# Shaping a minibinder against a DUF1737 domain-containing protein

A leucine on a loop, right beside a pair of aspartates, was the most distinctive residue of this site: a greasy side chain in an acidic neighbourhood. It belonged to our target, a DUF1737 domain-containing protein, and facing it was a helical minibinder of 89 residues.

The target sequence: MKNYYHLLSFDDDLANESANNLLKDGWELVHVGTKLTRILDNGQAYYNTEYVLGGTKEQYEKYIADSEKADKDLFSQFQLSDDD

The starting binder: PSLLIRLMLLAAKNPEAFLSMMKEFLAAMSAIEAEGLSEGERDRRMTATGREKLDEYLRENGIPLSEANADQVVQDAIAFFFERLRRAQ

Co-folded model of the target and the binder:
């Protein structure tokens, strides 16, 4: 079993695809299970599949850097208003 | 990271389509804001426009989102727009 620096958990509609992307980057799938994700106002329980992945420090740092780049790229779309 | 950013990360193989959709939505939100509508009408217009553009993107790229998660992505984008607008003042 590898030594994990960080665990990431995904439990929404993008969870499977997010897990697959991390697996492609070399993360290990640690856990798949059913998770209670919310209780509705009428008391009904809502469940999703949860994926937990473990990664090294380098893998986690890449994930954070990719997220920061995505945020920056999105901000740049705000600054292209001269095409109007 | 927000659900919006997570979706963008999943689009990384072809980010141009996602970024093009977001550019159009941000421009549409700017135009709607400039109309001076009531807060409720503004939000309804932005939500409807956002869902139209997002739903087309998801369909073209084979990404299945529930109504609730698609709505959340649109709300994340609207919040992002207003946060940027506030800072620009």
């Amino acid at each position: 079993m590898k030594n994990y620096y960080h665990l990431l958990s995904f439990d929404d509609d993008l969870a499977n695809e997010s897990a697959n992307n991390l697996l492609k980057d070399g993360w290990e799938l640690v856990h798949v299970g059913t998770k209670l994700t919310r209780i509705l106002d009428n008391g009904q329980a809502y469940y999703n599949t949860e994926y937990v992945l473990g990664g090294t420090k380098e893998q986690y740092e890449k994930y954070i850097a990719d997220s920061e780049k995505a945020d920056k790229d999105l901000f740049s779309q705000f600054q292209l208003s001269d095409d109007d | 990271p927000s659900l919006l950013i997570r979706l963008m990360l999943l689009a990384a193989k072809n980010p141009e389509a996602f970024l093009s959709m977001m550019k159009e939505f941000l421009a549409a939100m700017s135009a709607i804001e400039a109309e001076g509508l009531s807060e409720g009408e503004r939000d309804r217009r932005m939500t409807a426009t956002g869902r139209e553009k997002l739903d087309e993107y998801l369909r073209e790229n084979g990404i299945p989102l529930s109504e609730a998660n698609a709505d959340q992505v649109v709300q994340d984008a609207i919040a992002f727009f207003f946060e940027r607008l506030r800072r620009a003042q």

Every structure and every change in binding here came from computational prediction, with nothing measured at the bench.

At the outset, the binder's first helix lay across that leucine, target L14, and against the target helix carrying A70 and L74. A binder loop met target D13, while helices 2 and 4 reached target F78. Each mutant was made from the running best and compared with it.

## Around the acidic loop and the neighbouring strands

We begin in binder helix 1 with R6->A, which was predicted to impair binding. The arginine had formed a salt bridge with target D12, hydrogen-bonded to target S18, and rested against target F10 and L14. Alanine has neither the charge nor the reach for those jobs, a likely reason for the loss, although the mutant could not be placed reliably on the target.

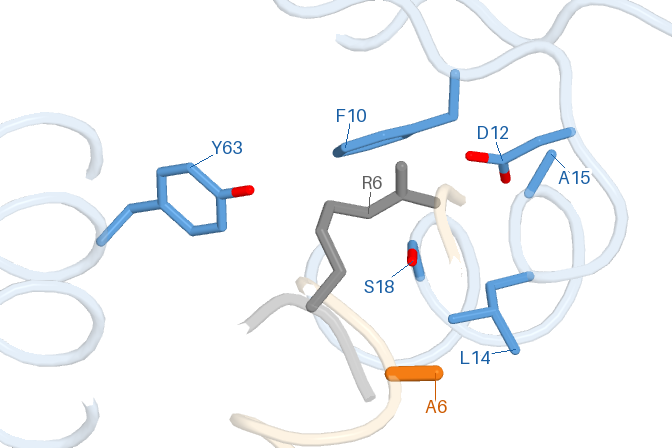
R6->A laid onto the earlier pose, with the old side chain in gray, the new one in orange, and target residues including F10, D12, L14 and S18 in blue. In every panel, a dashed line is a polar contact in that particular model; some don't hold up in repeat predictions, and the text doesn't count them.

A68->W, in binder helix 4, was expected to enhance affinity. The alanine had made no consistent contact, whereas tryptophan reached R38, L40 and Y46 on the target's strands. A broad ring suits a surface built from a leucine, a tyrosine and an arginine's long stem, and covering it probably outweighed the contacts that helix 1 gave up at target F10 and L14. This mutant became the running best.

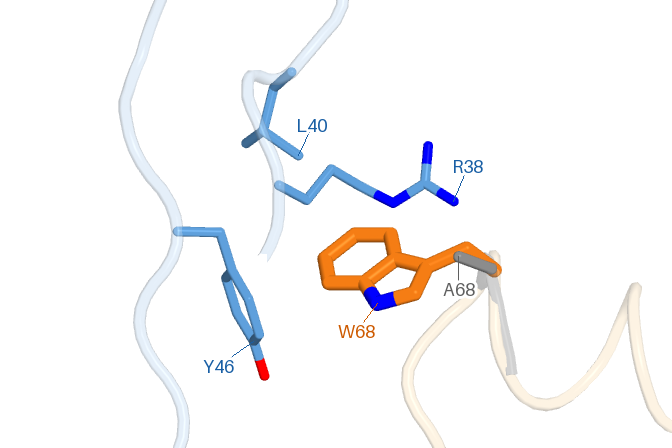
A68->W beside target R38, L40 and Y46, with the old binder laid onto the new pose.

In the binder loop just before that helix, L65->Y was predicted to impair binding severely. The leucine had nestled against target D13 and L14. With tyrosine, no trustworthy arrangement of the complex emerged, so we can only infer that a larger, stiffer ring fitted this spot poorly.

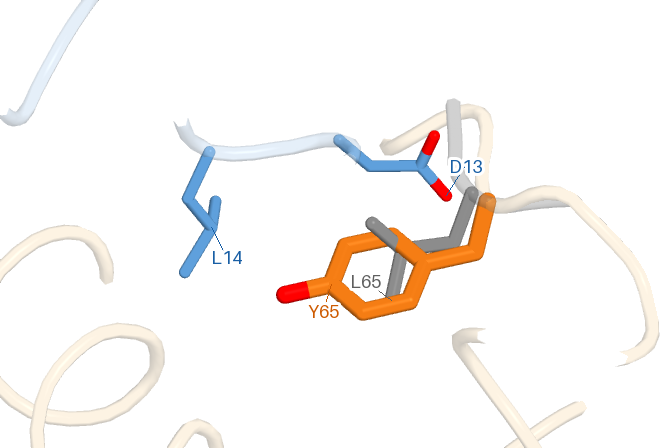
L65->Y with target D13 and L14.

Next door, S66->G was expected to reduce affinity. The binder's serine had held target D13 through both backbone and side-chain hydrogen bonds. Glycine kept only the backbone bond, and binder W68 also lost touch with target Y46. A hydroxyl is a natural partner for an aspartate, and removing it, perhaps while loosening the loop, plausibly explained the cost.

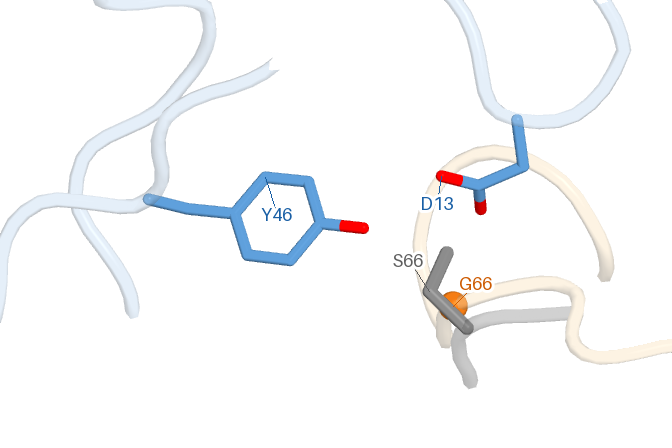
S66->G with target D13 and Y46.

## The phenylalanine patch

Farther along binder helix 4, R84->Y brought a large predicted loss of affinity. The arginine had lain against target F75, F78 and L80 while donating a hydrogen bond to the backbone of F78. Tyrosine might seem at home among phenylalanines, but it cannot copy a flexible stem with a charged tip. The mutant had no dependable pose in which to check that explanation.

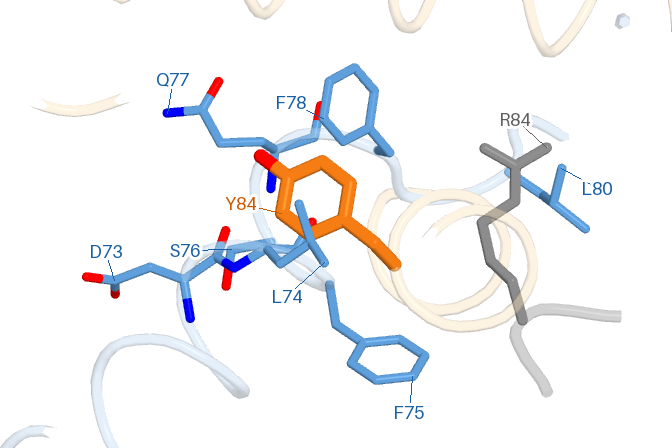
R84->Y laid onto the earlier pose, among target residues including F75, F78 and L80.

At the same position, R84->I was also predicted to impair binding greatly. Again the binder's placement was uncertain. Isoleucine is short and branched, with no side-chain donor for the backbone of target F78. Taken with the tyrosine, it suggested that hydrophobic character alone could not replace the arginine's reach and hydrogen bonding.

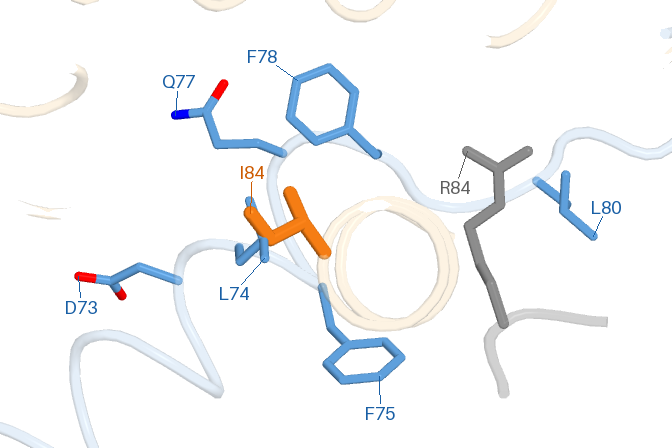
R84->I laid onto the earlier pose, near target L74, F75, F78 and L80.

## The loop facing target L14

Back in the binder loop, L65->N was expected to reduce affinity. Asparagine is close to leucine in size, yet it kept no stable contact with target D13 or L14. Nearby contacts rearranged too, and binder N69 lost its hydrogen bond to the backbone of target D13. Size was apparently not enough, since a polar amide makes a poor partner for the target's leucine.

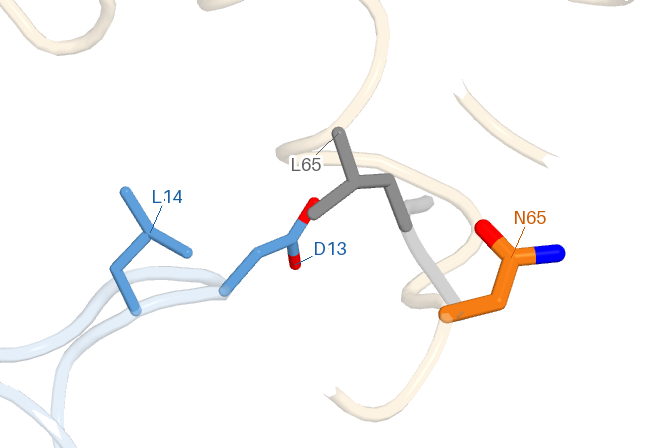
L65->N with target D13 and L14.

## Along the target helix and its tail

M8->W, in binder helix 1, was predicted to improve binding. Methionine had leaned on target A70 and L74. Tryptophan kept both contacts and added a hydrogen bond to the backbone of A70, while binder R6 regained target F10 and binder I5 let go of target A70. The indole's wide face and ring NH may both have helped. W8 joined W68 in the running best.

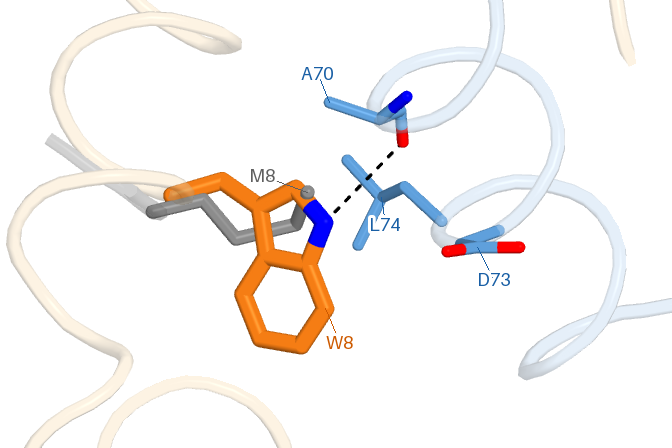
M8->W with target A70, D73 and L74.

With L85->E in binder helix 4, predicted affinity stayed about the same. Leucine had only grazed target L80, and glutamate did likewise. Even a switch from greasy to charged seemed to matter little this far out, and it was not carried forward.

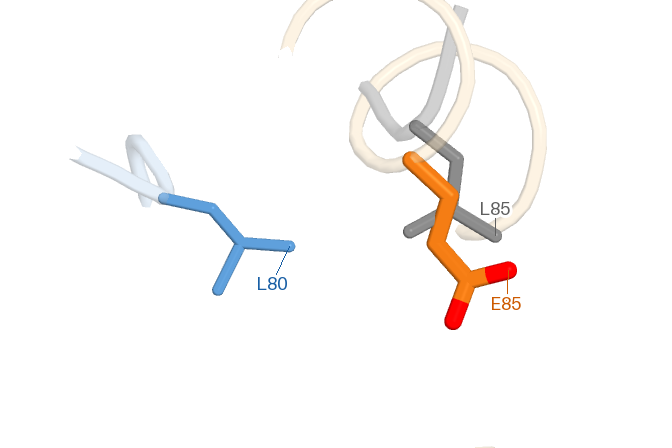
L85->E with target L80.

At the binder's N-terminus, P1->W was expected to reduce affinity. Proline had sat against target Y63 and S67, whereas tryptophan lay farther along the target helix, on S67, E68 and D71. Trading an aromatic neighbour for acidic ones was probably a poor bargain for a large, mostly nonpolar ring.

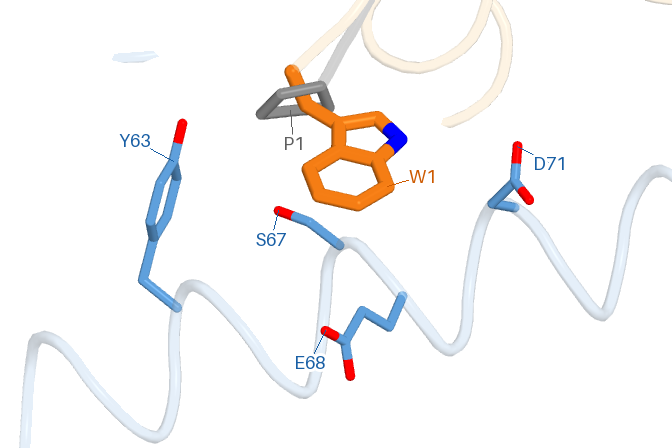
P1->W with target Y63, S67, E68 and D71.

L4->Y, in binder helix 1, left predicted binding essentially unchanged. The side chain moved from target L74 to D71 and F75, and the binder shifted its seat. Gains included a hydrogen bond from binder S2 to target D71 and a salt bridge from binder K13 to target E17, but binder P1 and L3 lost their packing. The two sides of the ledger seemed to cancel, and the running best kept L4.

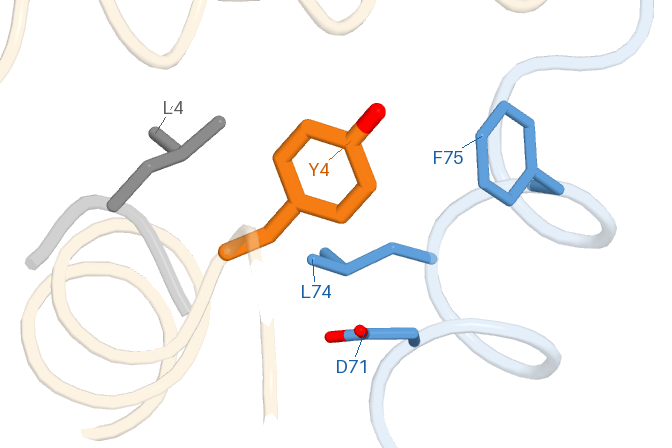
L4->Y near target D71, L74 and F75, with the old binder laid onto the new pose.

## Facing the aspartates

The binder loop mutation L65->K was predicted to impair binding sharply. Where leucine had fitted against target D13 and L14, lysine merely brushed D13 and formed no salt bridge. Binder W68 also lost target L40, and binder N69 lost its bond to the target backbone. With tyrosine, asparagine and lysine all falling short, this position appeared to need a nonpolar side chain of leucine's shape, despite the acid nearby.

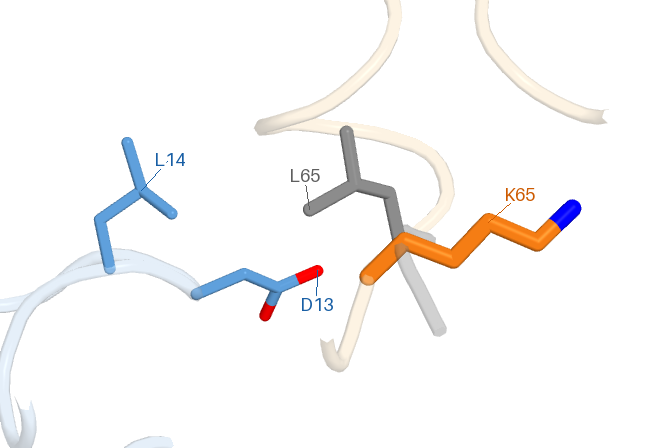
L65->K with target D13 and L14.

N69->R, early in binder helix 4, was expected to reduce affinity by a wide margin. Asparagine had tucked against target D13 and hydrogen-bonded to its backbone. Arginine reached elsewhere, making a salt bridge with target D11, hydrogen bonds to that residue's backbone and to target N48, and a contact with target D12. Those attractive contacts did not explain the drop. Perhaps the short, close grip on D13 was worth more than anything a long, mobile side chain could collect.

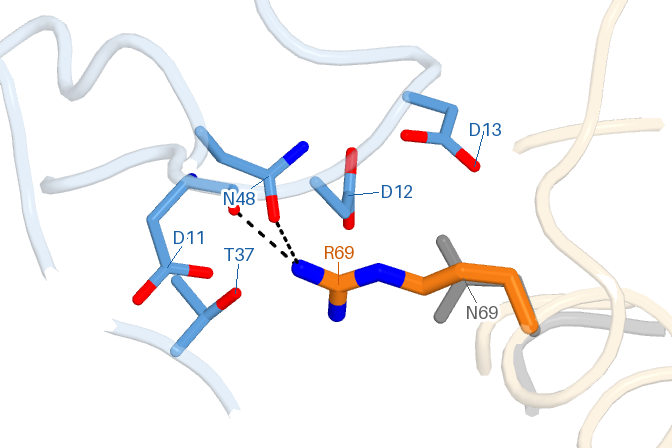
N69->R with target D11, D12, D13 and N48.

## Helix 2 beside target F78

For K23->R, in binder helix 2, no real change in affinity was predicted. Lysine and arginine each made only glancing contact with target F78. One long, positive side chain evidently served about as well as the other, and the lysine stayed.

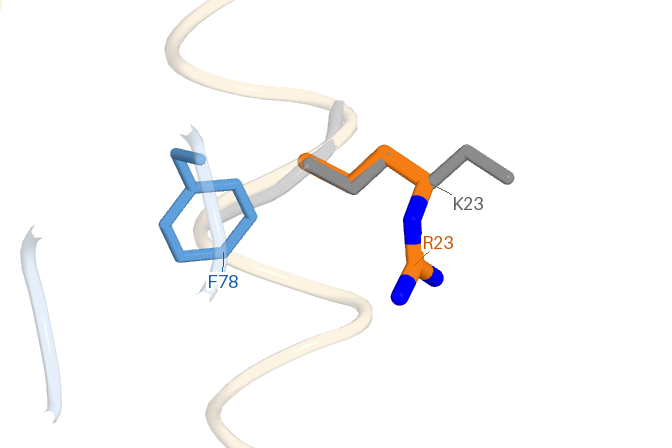
K23->R with target F78.

## The strand surface and the adjoining loop

W68->S, in binder helix 4, was predicted to impair binding heavily. The tryptophan had covered target R38, L40 and Y46, and serine found no lasting contact there. This mirrored the earlier comparison with alanine: a small side chain seemed unable to span the gap to the strands.

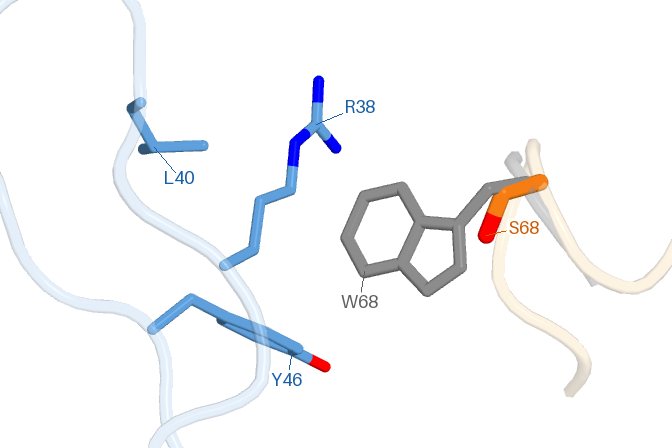
W68->S with target R38, L40 and Y46.

Another mutation there, W68->D, was expected to reduce affinity. Aspartate formed a salt bridge with target R38 but gave up the ring's packing across R38, L40 and Y46. Matching one charge apparently could not pay for uncovering the wider surface.

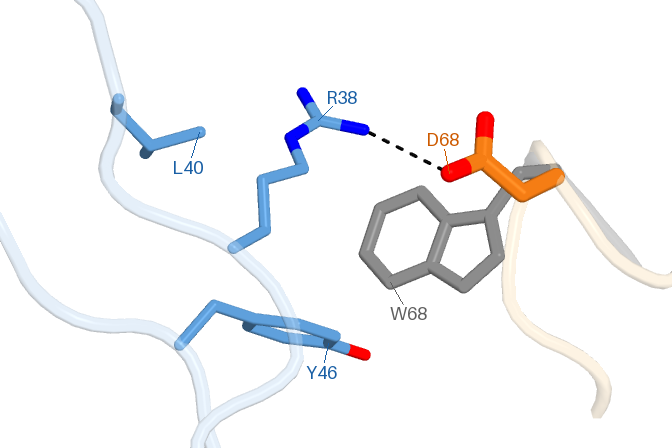
W68->D with target R38, L40 and Y46.

In the binder loop, S66->Y was predicted to impair binding. Tyrosine preserved the backbone hydrogen bond to target D13 and lay against target D13 and N48, but the serine's side-chain bond was gone. Binder N69 switched its hydrogen bond away from the backbone of target D13 to the side chain, and binder W68 slipped off target L40. Together with glycine, this pointed to the value of a hydroxyl held close to the main chain.

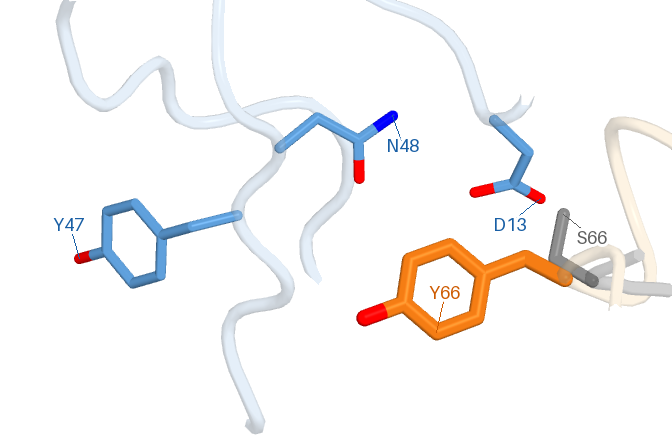
S66->Y with target D13, Y47 and N48.

## The binder's N-terminus and the target's strands

P1->M, at the tip of the binder, was expected to enhance affinity. Methionine touched the same target residues as proline, Y63 and S67. Elsewhere, binder L7 regained target L14 and binder A88 lost target L80, so the contacts offered no clear explanation. Possibly a flexible, nonpolar chain settled more comfortably against Y63, which tryptophan had abandoned. M1 was carried into the running best.

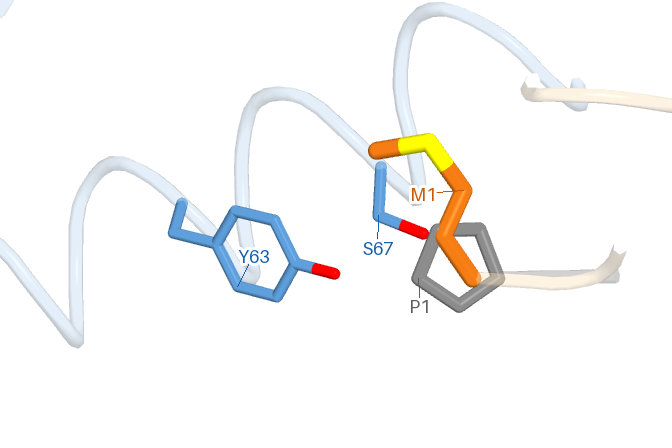
P1->M with target Y63 and S67.

On this new background, W68->D was predicted to impair binding drastically. As before, the binder's aspartate paired with target R38 at the expense of packing on R38, L40 and Y46. The penalty was larger this time, for reasons the contacts did not reveal, but its direction was the same.

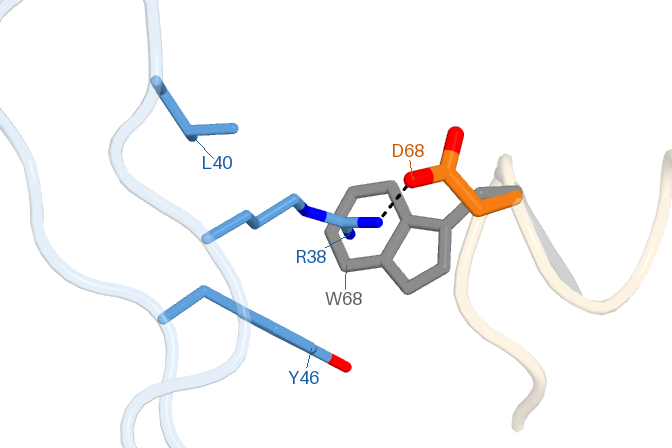
W68->D in the binder carrying M1, with target R38, L40 and Y46.

## The whole interface

The overall best design combined A68->W, M8->W and P1->M. It was predicted to bind far better than the starting binder, and its interface was modelled with confidence.

Its sequence: MSLLIRLWLLAAKNPEAFLSMMKEFLAAMSAIEAEGLSEGERDRRMTATGREKLDEYLRENGIPLSEWNADQVVQDAIAFFFERLRRAQ

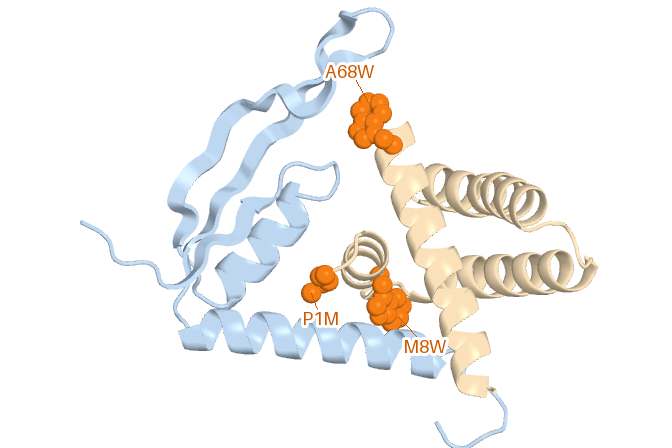
The whole final complex, with the target in pale blue, the binder in pale orange, and the side chains that differ from the start as orange spheres.

So what did this target want from a binder? Around its acidic loop, the predictions favored a precise fit: binder R6 pairing with target D12, a leucine at binder position 65 against target L14, and the short polar side chains of binder S66 and N69 holding target D13. On the strands, they favored a broad aromatic ring at binder position 68, spread over target R38, L40 and Y46.

Along the target helix, the preference was for methionine at binder position 1 and tryptophan at position 8. In the final model W8 retained only its packing on target L74, so its earlier hydrogen bond may not have been essential. Target F75 and F78 were met by nonpolar residues such as binder F80, and by arginine at binder position 84, which supplied both packing and a hydrogen bond to the target backbone. Binder positions 4, 23 and 85 each tolerated the one substitution tried.

The predictions argued against trimming binder positions 6 or 68 to small side chains, putting polar or aromatic residues at 65, replacing the serine at 66, using tryptophan at 1, or swapping the arginine at 84 for a hydrophobic residue. They also argued against chasing charge at the expense of fit: at binder positions 68 and 69, a new salt bridge that displaced a close contact came with weaker predicted binding.